User: The target is the bacterial ribosome maturation factor RimM.

Target sequence: MKKPDLQYLGKFIKLFSFKGELIMFSEVNPESLTNLESIFIDLNGSYIPYNTGYIKPHKKNNYRLQIKGINNEADAKYLLKKEIYISYDKKLNSKSEDIPFNIQKNFNVFNNNDFIGKVFSIINNNGQCVIEVQINSKMILIPLVNDFIEEINPKKEEIKMILPEGLLDL

Starting nanobody, numbered sequentially like the target: QVQLVESGGGLVQAGDSLRLSCAASGRTDDILVMGWFRQAPGKERERVASIFLIIGRTDYADSVKGRFTISRDNAKRTLYLQMNTLKPEDTAVYYCAAIVRRPAQYWGQGTQVTVSS

Computed backbone of the complex, before any changes:
Amino acid sequence: MKKPDLQYLGKFIKLFSFKGELIMFSEVNPESLTNLESIFIDLNGSYIPYNTGYIKPHKKNNYRLQIKGINNEADAKYLLKKEIYISYDKKLNSKSEDIPFNIQKNFNVFNNNDFIGKVFSIINNNGQCVIEVQINSKMILIPLVNDFIEEINPKKEEIKMILPEGLLDL
Amino acid sequence: QVQLVESGGGLVQAGDSLRLSCAASGRTDDILVMGWFRQAPGKERERVASIFLIIGRTDYADSVKGRFTISRDNAKRTLYLQMNTLKPEDTAVYYCAAIVRRPAQYWGQGTQVTVSS
């Protein structure tokens, strides 16, 4: 039987409420944590499993946690400064990677059926997406909005667009 | 549709500063990208600076990097170009441009900037 590996998730940094809620510092995006049902807390070298009630964003890189069985401030105090781990078979992502389109680097970009270049990178700001496209020796930014998109074909790695005149000059 | 009106041009000495403004009106919520272009006599129009409003990213022509700053006041729907350490080679008509979601490009009428030695 294979023992589960543990991955570092974060650390409790302060109390949040008299009901035993705590603030965790973590570089993991909270949207990646929405289905997280259990954690391990390092208590003096012993990794003790706990079930979570909820995990909500509090501030940048801070999360408010309710832990089942920790229902008051006194119990929560024992967890301050303790490190939090999860099972190895969970994937953790830092920051949100919520890209609204099924695209990746190196997709071929077409404007009015003419190939213009490949996606070099994808810039996402809360679902508002811009792609960088390398055209010869230049990098061009293209807003990735529905009105400019004719088709995205992930299997062919293609983005077919109809761009407004002048966009490629910006 | 969007209307763009530039202002703030004029005659200045080399080393001076100017701030250009571009007031946008009409369907300004559709604007995705704005930029400044310039055209000197006998030359082709060239990009000076751009701002991608949906991500806040700016870009500059190499000839103006470190001297010019593009910015936007979203409440006033006004685009700015702060031009510092002006040189005679910056003499041109400066145009504001916008790209909107419904695929169209709009231009202002231009404002003259003249930099004397």

All structures and changes in binding here come from computation, not measurement.

The first trial pairs Ser50→Gly with Ile54→Pro in the nanobody's CDR2. What happens?

Expert: Predicted binding is weaker, and no reliable pose emerges. Ser50 had hydrogen-bonded to the backbone of target Leu170, while Ile54 lay against target Gln128 and Val130 and made a backbone hydrogen bond to Asn125. Glycine lacks a hydroxyl and proline lacks a backbone NH, so either could be responsible.

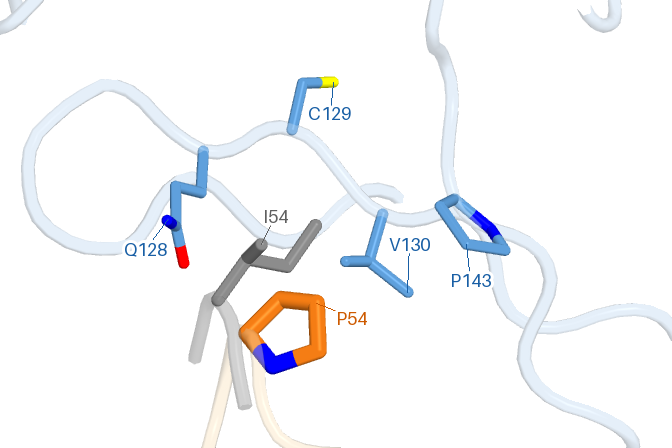
Ile54→Pro near Gln128, Val130 and Pro143, with the old side chain gray, the new one orange and the target's residues blue. Dashes in these pictures mark polar contacts in a single prediction; the text counts only contacts that most of the models share.

User: What about Ser50→Asp alone?

Expert: Computed binding goes down sharply, with no dependable pose. Aspartate probably cannot donate serine's hydrogen bond, and it brings a charge up against the target's hydrophobic Leu170.

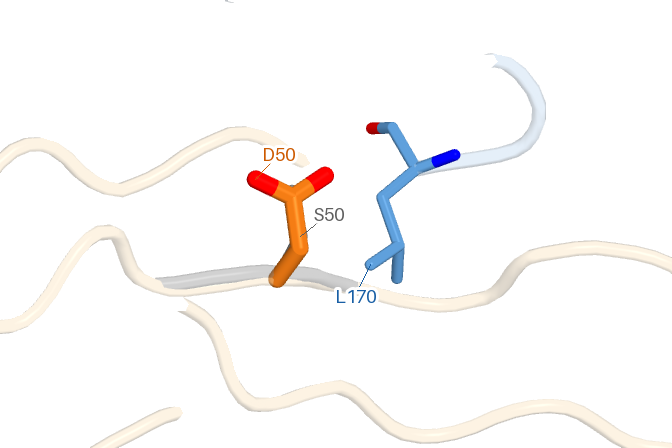
Ser50→Asp beside target Leu170.

User: And Ile99→Val with Arg101→Tyr, in CDR3?

Expert: The pair is predicted to be very harmful. Ile99 had rested on target Pro164, Leu167 and Leu170, and Arg101 on target Val145 and Asp147. Valine has less reach, and tyrosine offers no positive charge to the aspartate. The new pose is too uncertain to show which matters.

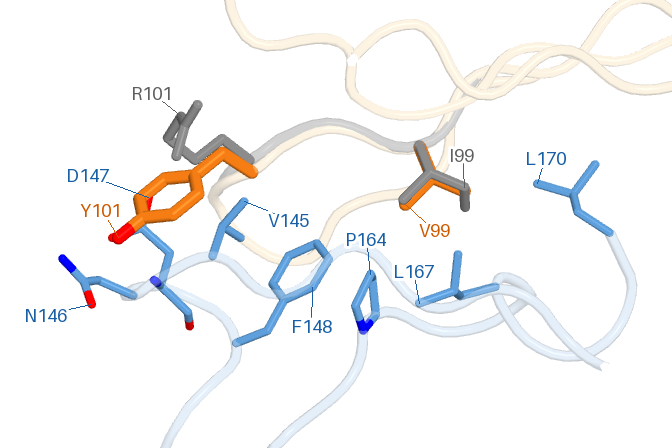
Ile99→Val and Arg101→Tyr with target Val145, Asp147, Pro164, Leu167 and Leu170.

User: How does Ser50→Arg with Arg101→Lys fare?

Expert: Predicted binding is much weaker, without a trustworthy pose. Lysine preserves the charge near target Asp147, though not arginine's flat, hydrogen-bonding tip. Meanwhile, a long charged side chain at 50 may crowd target Leu170, so the lysine cannot be judged separately.

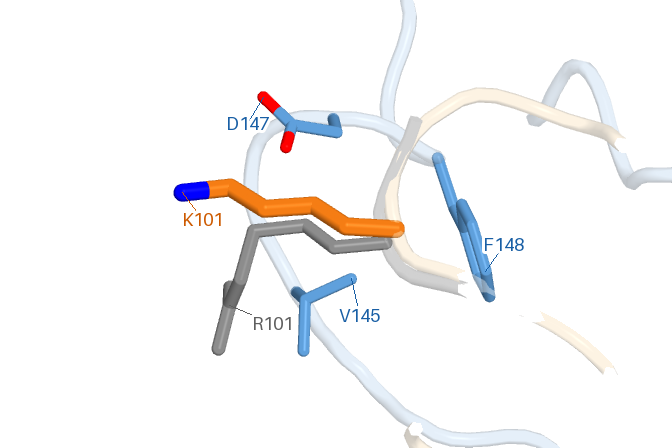
Arg101→Lys near target Val145, Asp147 and Phe148.

User: What does Ile55→Gly with Ile99→Leu do?

Expert: Computed binding falls steeply, and the nanobody cannot be placed with confidence. Glycine removes the CDR2 side chain that covered target Ile123 and Val130. Leucine keeps position 99 hydrophobic but branches differently, which might alter its fit against target Pro164 and Leu167.

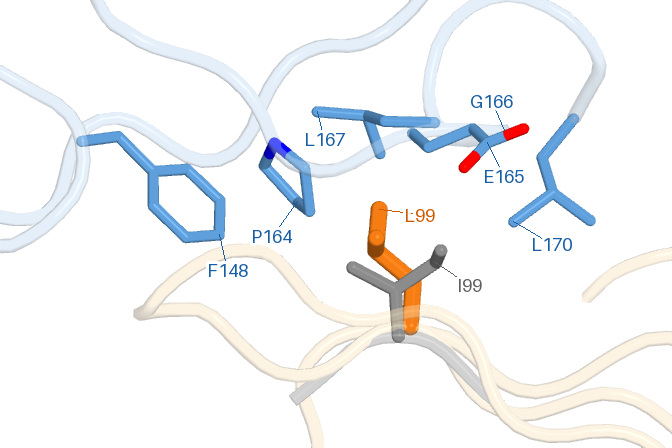
Ile99→Leu near target Pro164, Leu167 and Leu170.

User: Next is Ile54→Leu with Gln105→Met.

Expert: Predicted binding is stronger, and this becomes the current lead. Leu54 keeps isoleucine's contacts with target Gln128 and Val130, along with the backbone hydrogen bond to Asn125. In CDR3, Gln105 had touched target Glu165; in the shifted pose, Met105 meets target Gly166 and Leu170 instead. A nonpolar side chain plausibly suits that surface, but the two substitutions are not tested apart.

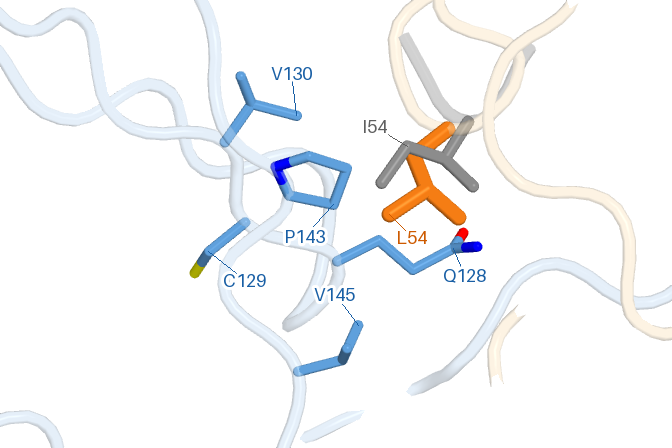
Ile54→Leu near target Gln128, Val130 and Pro143.

User: On that lead, what about Arg101→Ser with Ala104→Phe?

Expert: Together they are predicted to be very harmful, leaving no reliable pose. In the current lead, Arg101 forms a salt bridge with target Asp147, which serine cannot replace. Ala104 only grazes target Pro164, and there may be little room for a ring.

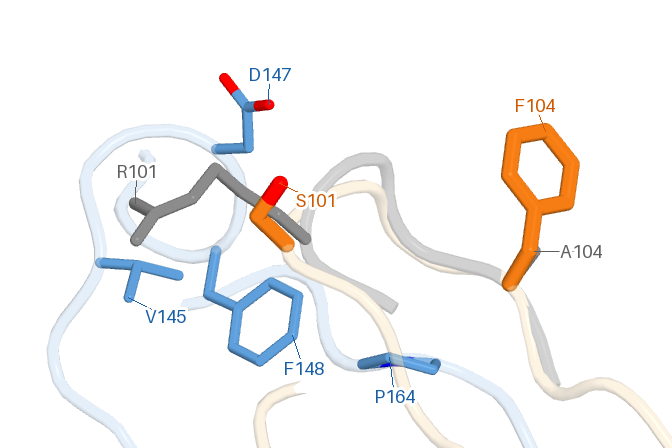
Arg101→Ser and Ala104→Phe near target Val145, Asp147, Phe148 and Pro164.

User: And Phe52→His with Arg101→Gly?

Expert: Computed binding goes down. In CDR2, His52 still touches target Leu141 but loses phenylalanine's contact with Pro143. Gly101 gives up the salt bridge and merely brushes target Asp147, Phe148 and Pro164. As the pose moves, the nanobody's Ile55 picks up target Leu141, while its Pro103 leaves target Phe148. Both substitutions seem to thin the interface.

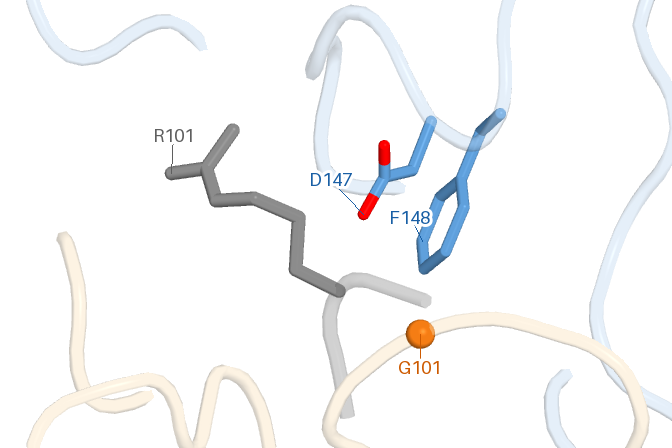
Arg101→Gly near target Asp147 and Phe148.

User: Does Asp29→Lys in CDR1 change anything?

Expert: It is predicted to be harmless, with binding about the same. Asp29 had no steady partner, and Lys29 lies against target Leu6. That added contact and the reversed charge bring no clear benefit, so the current lead keeps aspartate.

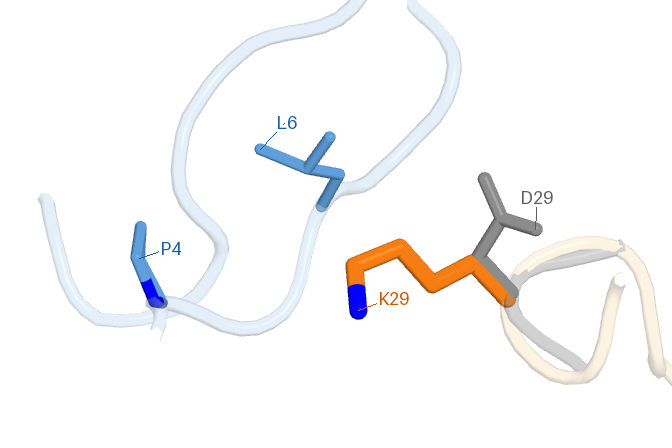
Asp29→Lys near target Pro4 and Leu6.

User: What about Arg101→Trp by itself?

Expert: Predicted binding is far weaker, and no convincing pose is found. Tryptophan could in principle cover target Val145, but it cannot form a salt bridge with Asp147. Bulk appears to be no substitute for arginine's charge and flexibility.

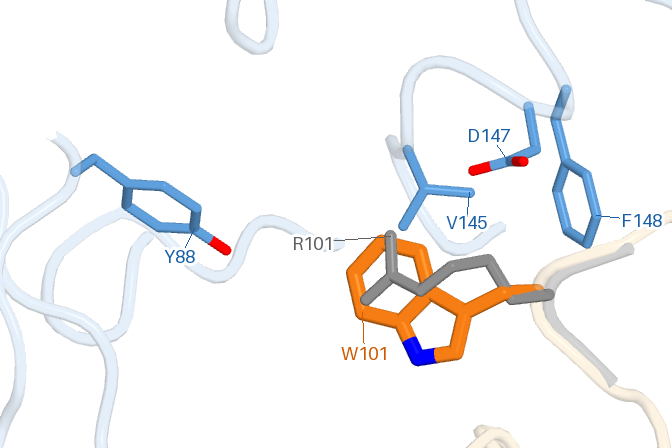
Arg101→Trp near target Val145, Asp147 and Phe148.

User: How about Leu32→Asp with Leu54→Phe?

Expert: Computed binding drops heavily, and the pose is uncertain. Leu32 in CDR1 had sat on the target's nonpolar Pro143, Val145 and Phe148, where a carboxylate would be costly to bury. Phenylalanine at 54 might also fit poorly against target Gln128 and Val130. Either could account for the loss.

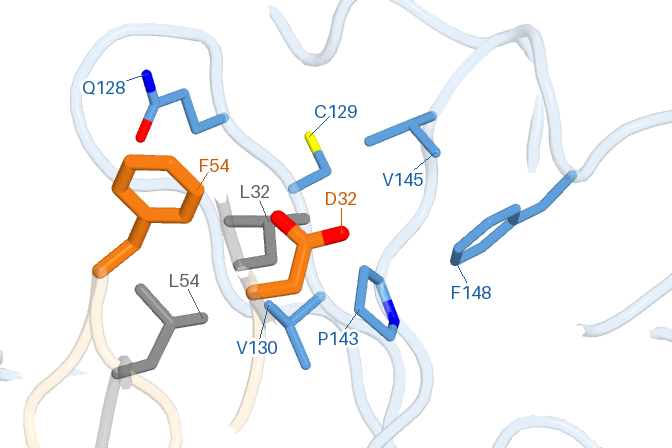
Leu32→Asp and Leu54→Phe with target Gln128, Val130, Pro143, Val145 and Phe148.

User: What does Arg101→Ser do alone?

Expert: It is predicted to be harmful. The pose shifts, the salt bridge and the contact with target Val145 disappear, and serine scarcely reaches target Asp147 and Phe148. The loss is smaller than when Ala104→Phe accompanied it, suggesting that the phenylalanine added damage of its own.

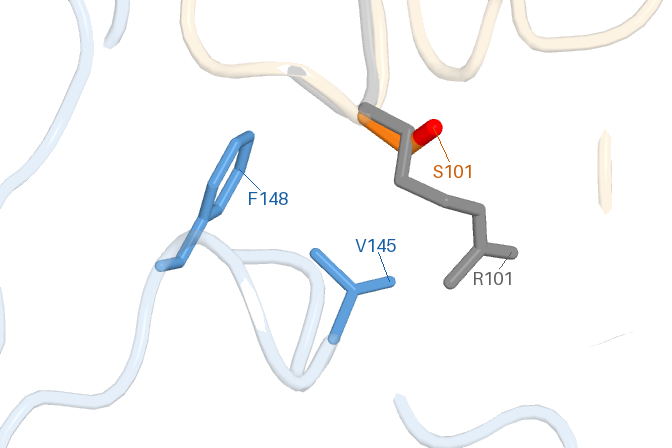
Arg101→Ser near target Val145 and Phe148.

User: And Gly35→Tyr in CDR1 with Leu53→His in CDR2?

Expert: Predicted binding is much weaker. Tyr35 presses on target Leu170, which glycine hardly touched, but the pose shifts and the nanobody's Val33, Arg47 and Ser50 all lose their packing against that leucine. The ring may take up the space Leu170 needs. Position 53 has no steady target contact before or after, though an indirect effect remains possible.

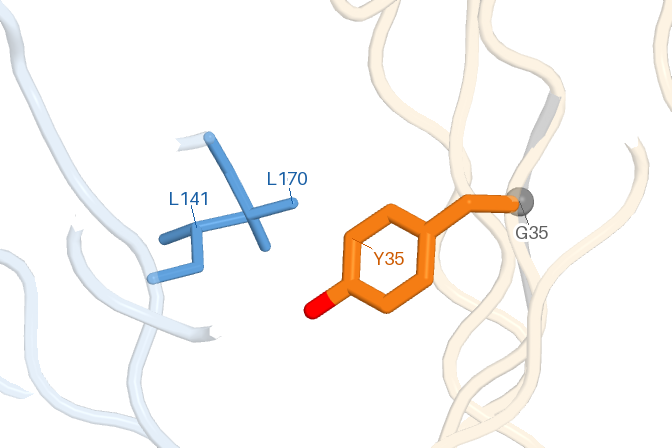
Gly35→Tyr near target Leu141 and Leu170.

User: What happens with Asp29→Trp and Ile99→Trp?

Expert: Computed binding goes up, and the current lead takes both. Trp99 retains contact with target Pro164, Leu167 and Leu170, gives up Phe148, adds Gly166 and hydrogen-bonds to the backbone of Glu165. An indole suits such a site, offering a broad nonpolar face and an NH donor. Trp29 only skims target Tyr8, where aspartate had no partner.

The pose adjusts: the nanobody's Phe52 gains target Leu170, its Val33 and Ser50 stop packing there, and its Met105 leaves target Gly166. The contacts point toward Trp99, but neither tryptophan is tested alone.

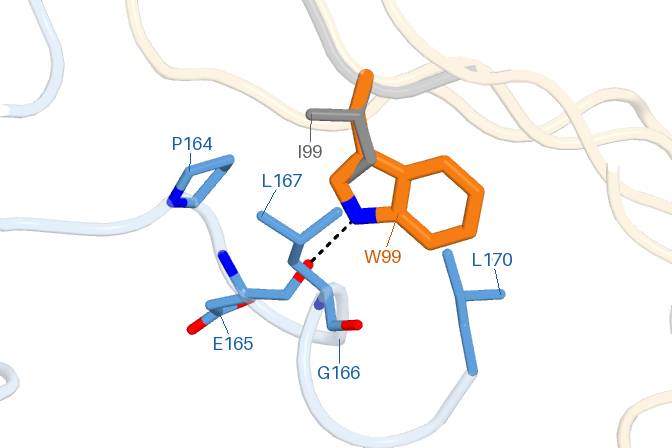
Ile99→Trp against target Pro164, Glu165, Gly166, Leu167 and Leu170.

User: What if Trp29→Asp is combined with Phe52→Leu?

Expert: That is predicted to be very harmful, with no dependable pose. Phe52 now spans target Val130, Leu141, Pro143 and Leu170, a patch that the smaller leucine may not cover. Restoring Asp29 removes only a light touch on target Tyr8, although its share of the loss is unknown.

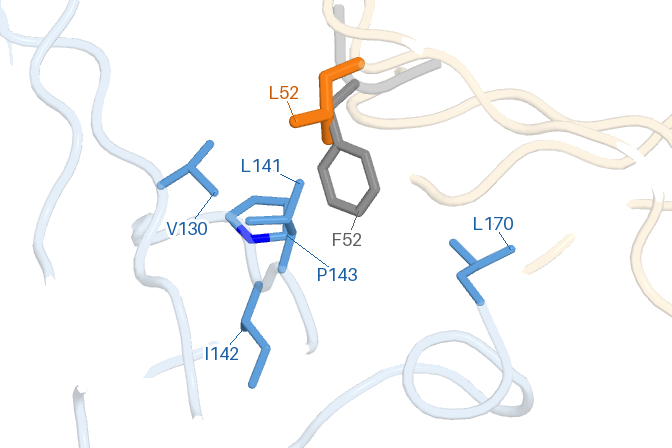
Phe52→Leu near target Val130, Leu141, Pro143 and Leu170.

User: And Asp30→Phe with Pro103→Leu?

Expert: Predicted binding weakens greatly, and the placement is unreliable. Asp30 in CDR1 had no steady target contact, whereas Pro103 nestled against target Phe148 and Pro164. Proline may both fit that spot and hold CDR3 in shape, but the new phenylalanine could also be disruptive.

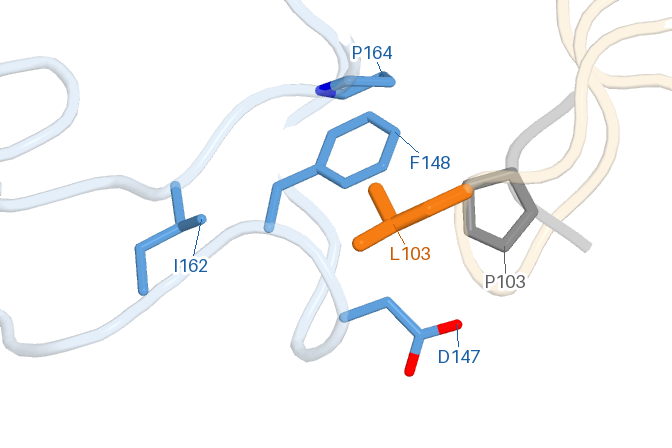
Pro103→Leu near target Phe148, Ile162 and Pro164.

User: How does Gly56→Asp in CDR2 fare?

Expert: It is predicted to be helpful and joins the current lead. Neither glycine nor aspartate makes a steady contact with the target here, so the contacts do not explain the gain.

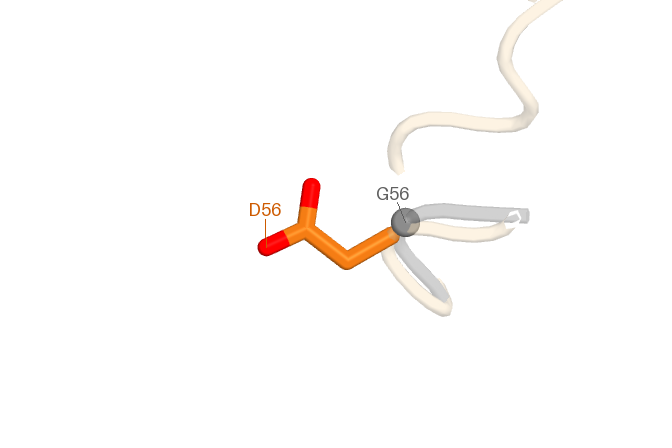
Gly56→Asp, with no target residue near enough to be drawn.

User: What about Arg27→Leu with Pro103→Arg?

Expert: Computed binding goes down. In the current lead, Arg27 in CDR1 forms salt bridges with target Asp42 and Glu83 and hydrogen bonds with target Tyr47 and Tyr85; leucine keeps none of them. The pose shifts, and the nanobody's Trp29 loses the contacts it now has with those tyrosines. Arg103 still touches target Phe148 and Pro164 and adds Ile162. The lost polar network is a plausible cause, though losing the proline may contribute.

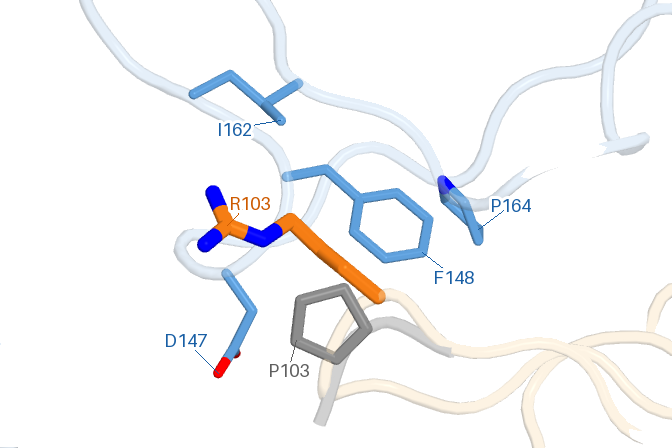
Pro103→Arg near target Phe148, Ile162 and Pro164.

User: Which design is best overall, and what does this target want?

Expert: The best carries Asp29→Trp, Ile54→Leu, Gly56→Asp, Ile99→Trp and Gln105→Met. Its predicted binding is far stronger than the starting nanobody's, and its interface is modelled with confidence.

Final sequence: QVQLVESGGGLVQAGDSLRLSCAASGRTWDILVMGWFRQAPGKERERVASIFLLIDRTDYADSVKGRFTISRDNAKRTLYLQMNTLKPEDTAVYYCAAWVRRPAMYWGQGTQVTVSS

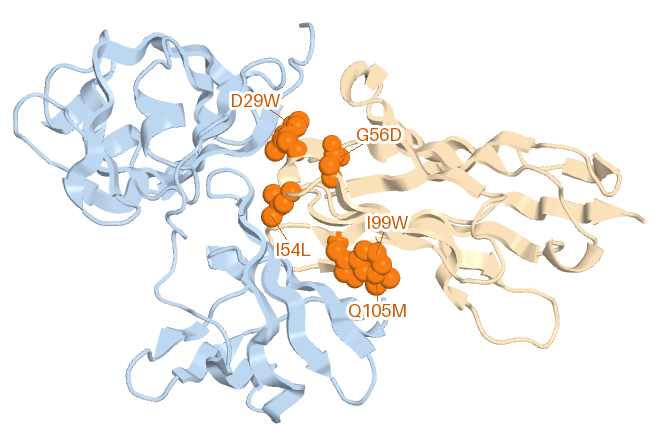
The final complex, with the target pale blue, the nanobody pale orange and the side chains that differ from the start as orange spheres.

The predictions favor hydrophobic cover over the middle of the site. The nanobody's Leu32 meets target Pro143, Val145 and Phe148, and its aromatic Phe52 spans target Val130, Leu141, Pro143 and Leu170. Aliphatic side chains at nanobody positions 54 and 55 cover target Val130 and Ile123. Nanobody Trp99 and Pro103 gather around target Pro164, with the tryptophan also reaching Leu167 and Leu170.

Around that core, they favor arginines facing acidic residues. The nanobody's Arg101 has the best support, pairing with target Asp147 and, in the final model, Glu27. Its Arg27 pairs with target Asp42 and Glu83, beside Trp29 on the target's tyrosines. Its Arg57, Arg77 and Arg102 also form salt bridges, but are never varied. Asp56 is favored for reasons the contacts leave open, while Met105 has no steady contact in the final model.

The clearest things to avoid are aspartate at nanobody position 50 and serine or tryptophan in place of Arg101. With less certainty, since they come from paired substitutions, the predictions also disfavor bulky rings at 35 and 104, charge at 32, smaller side chains at 52 and 55, and replacing Arg27 or Pro103.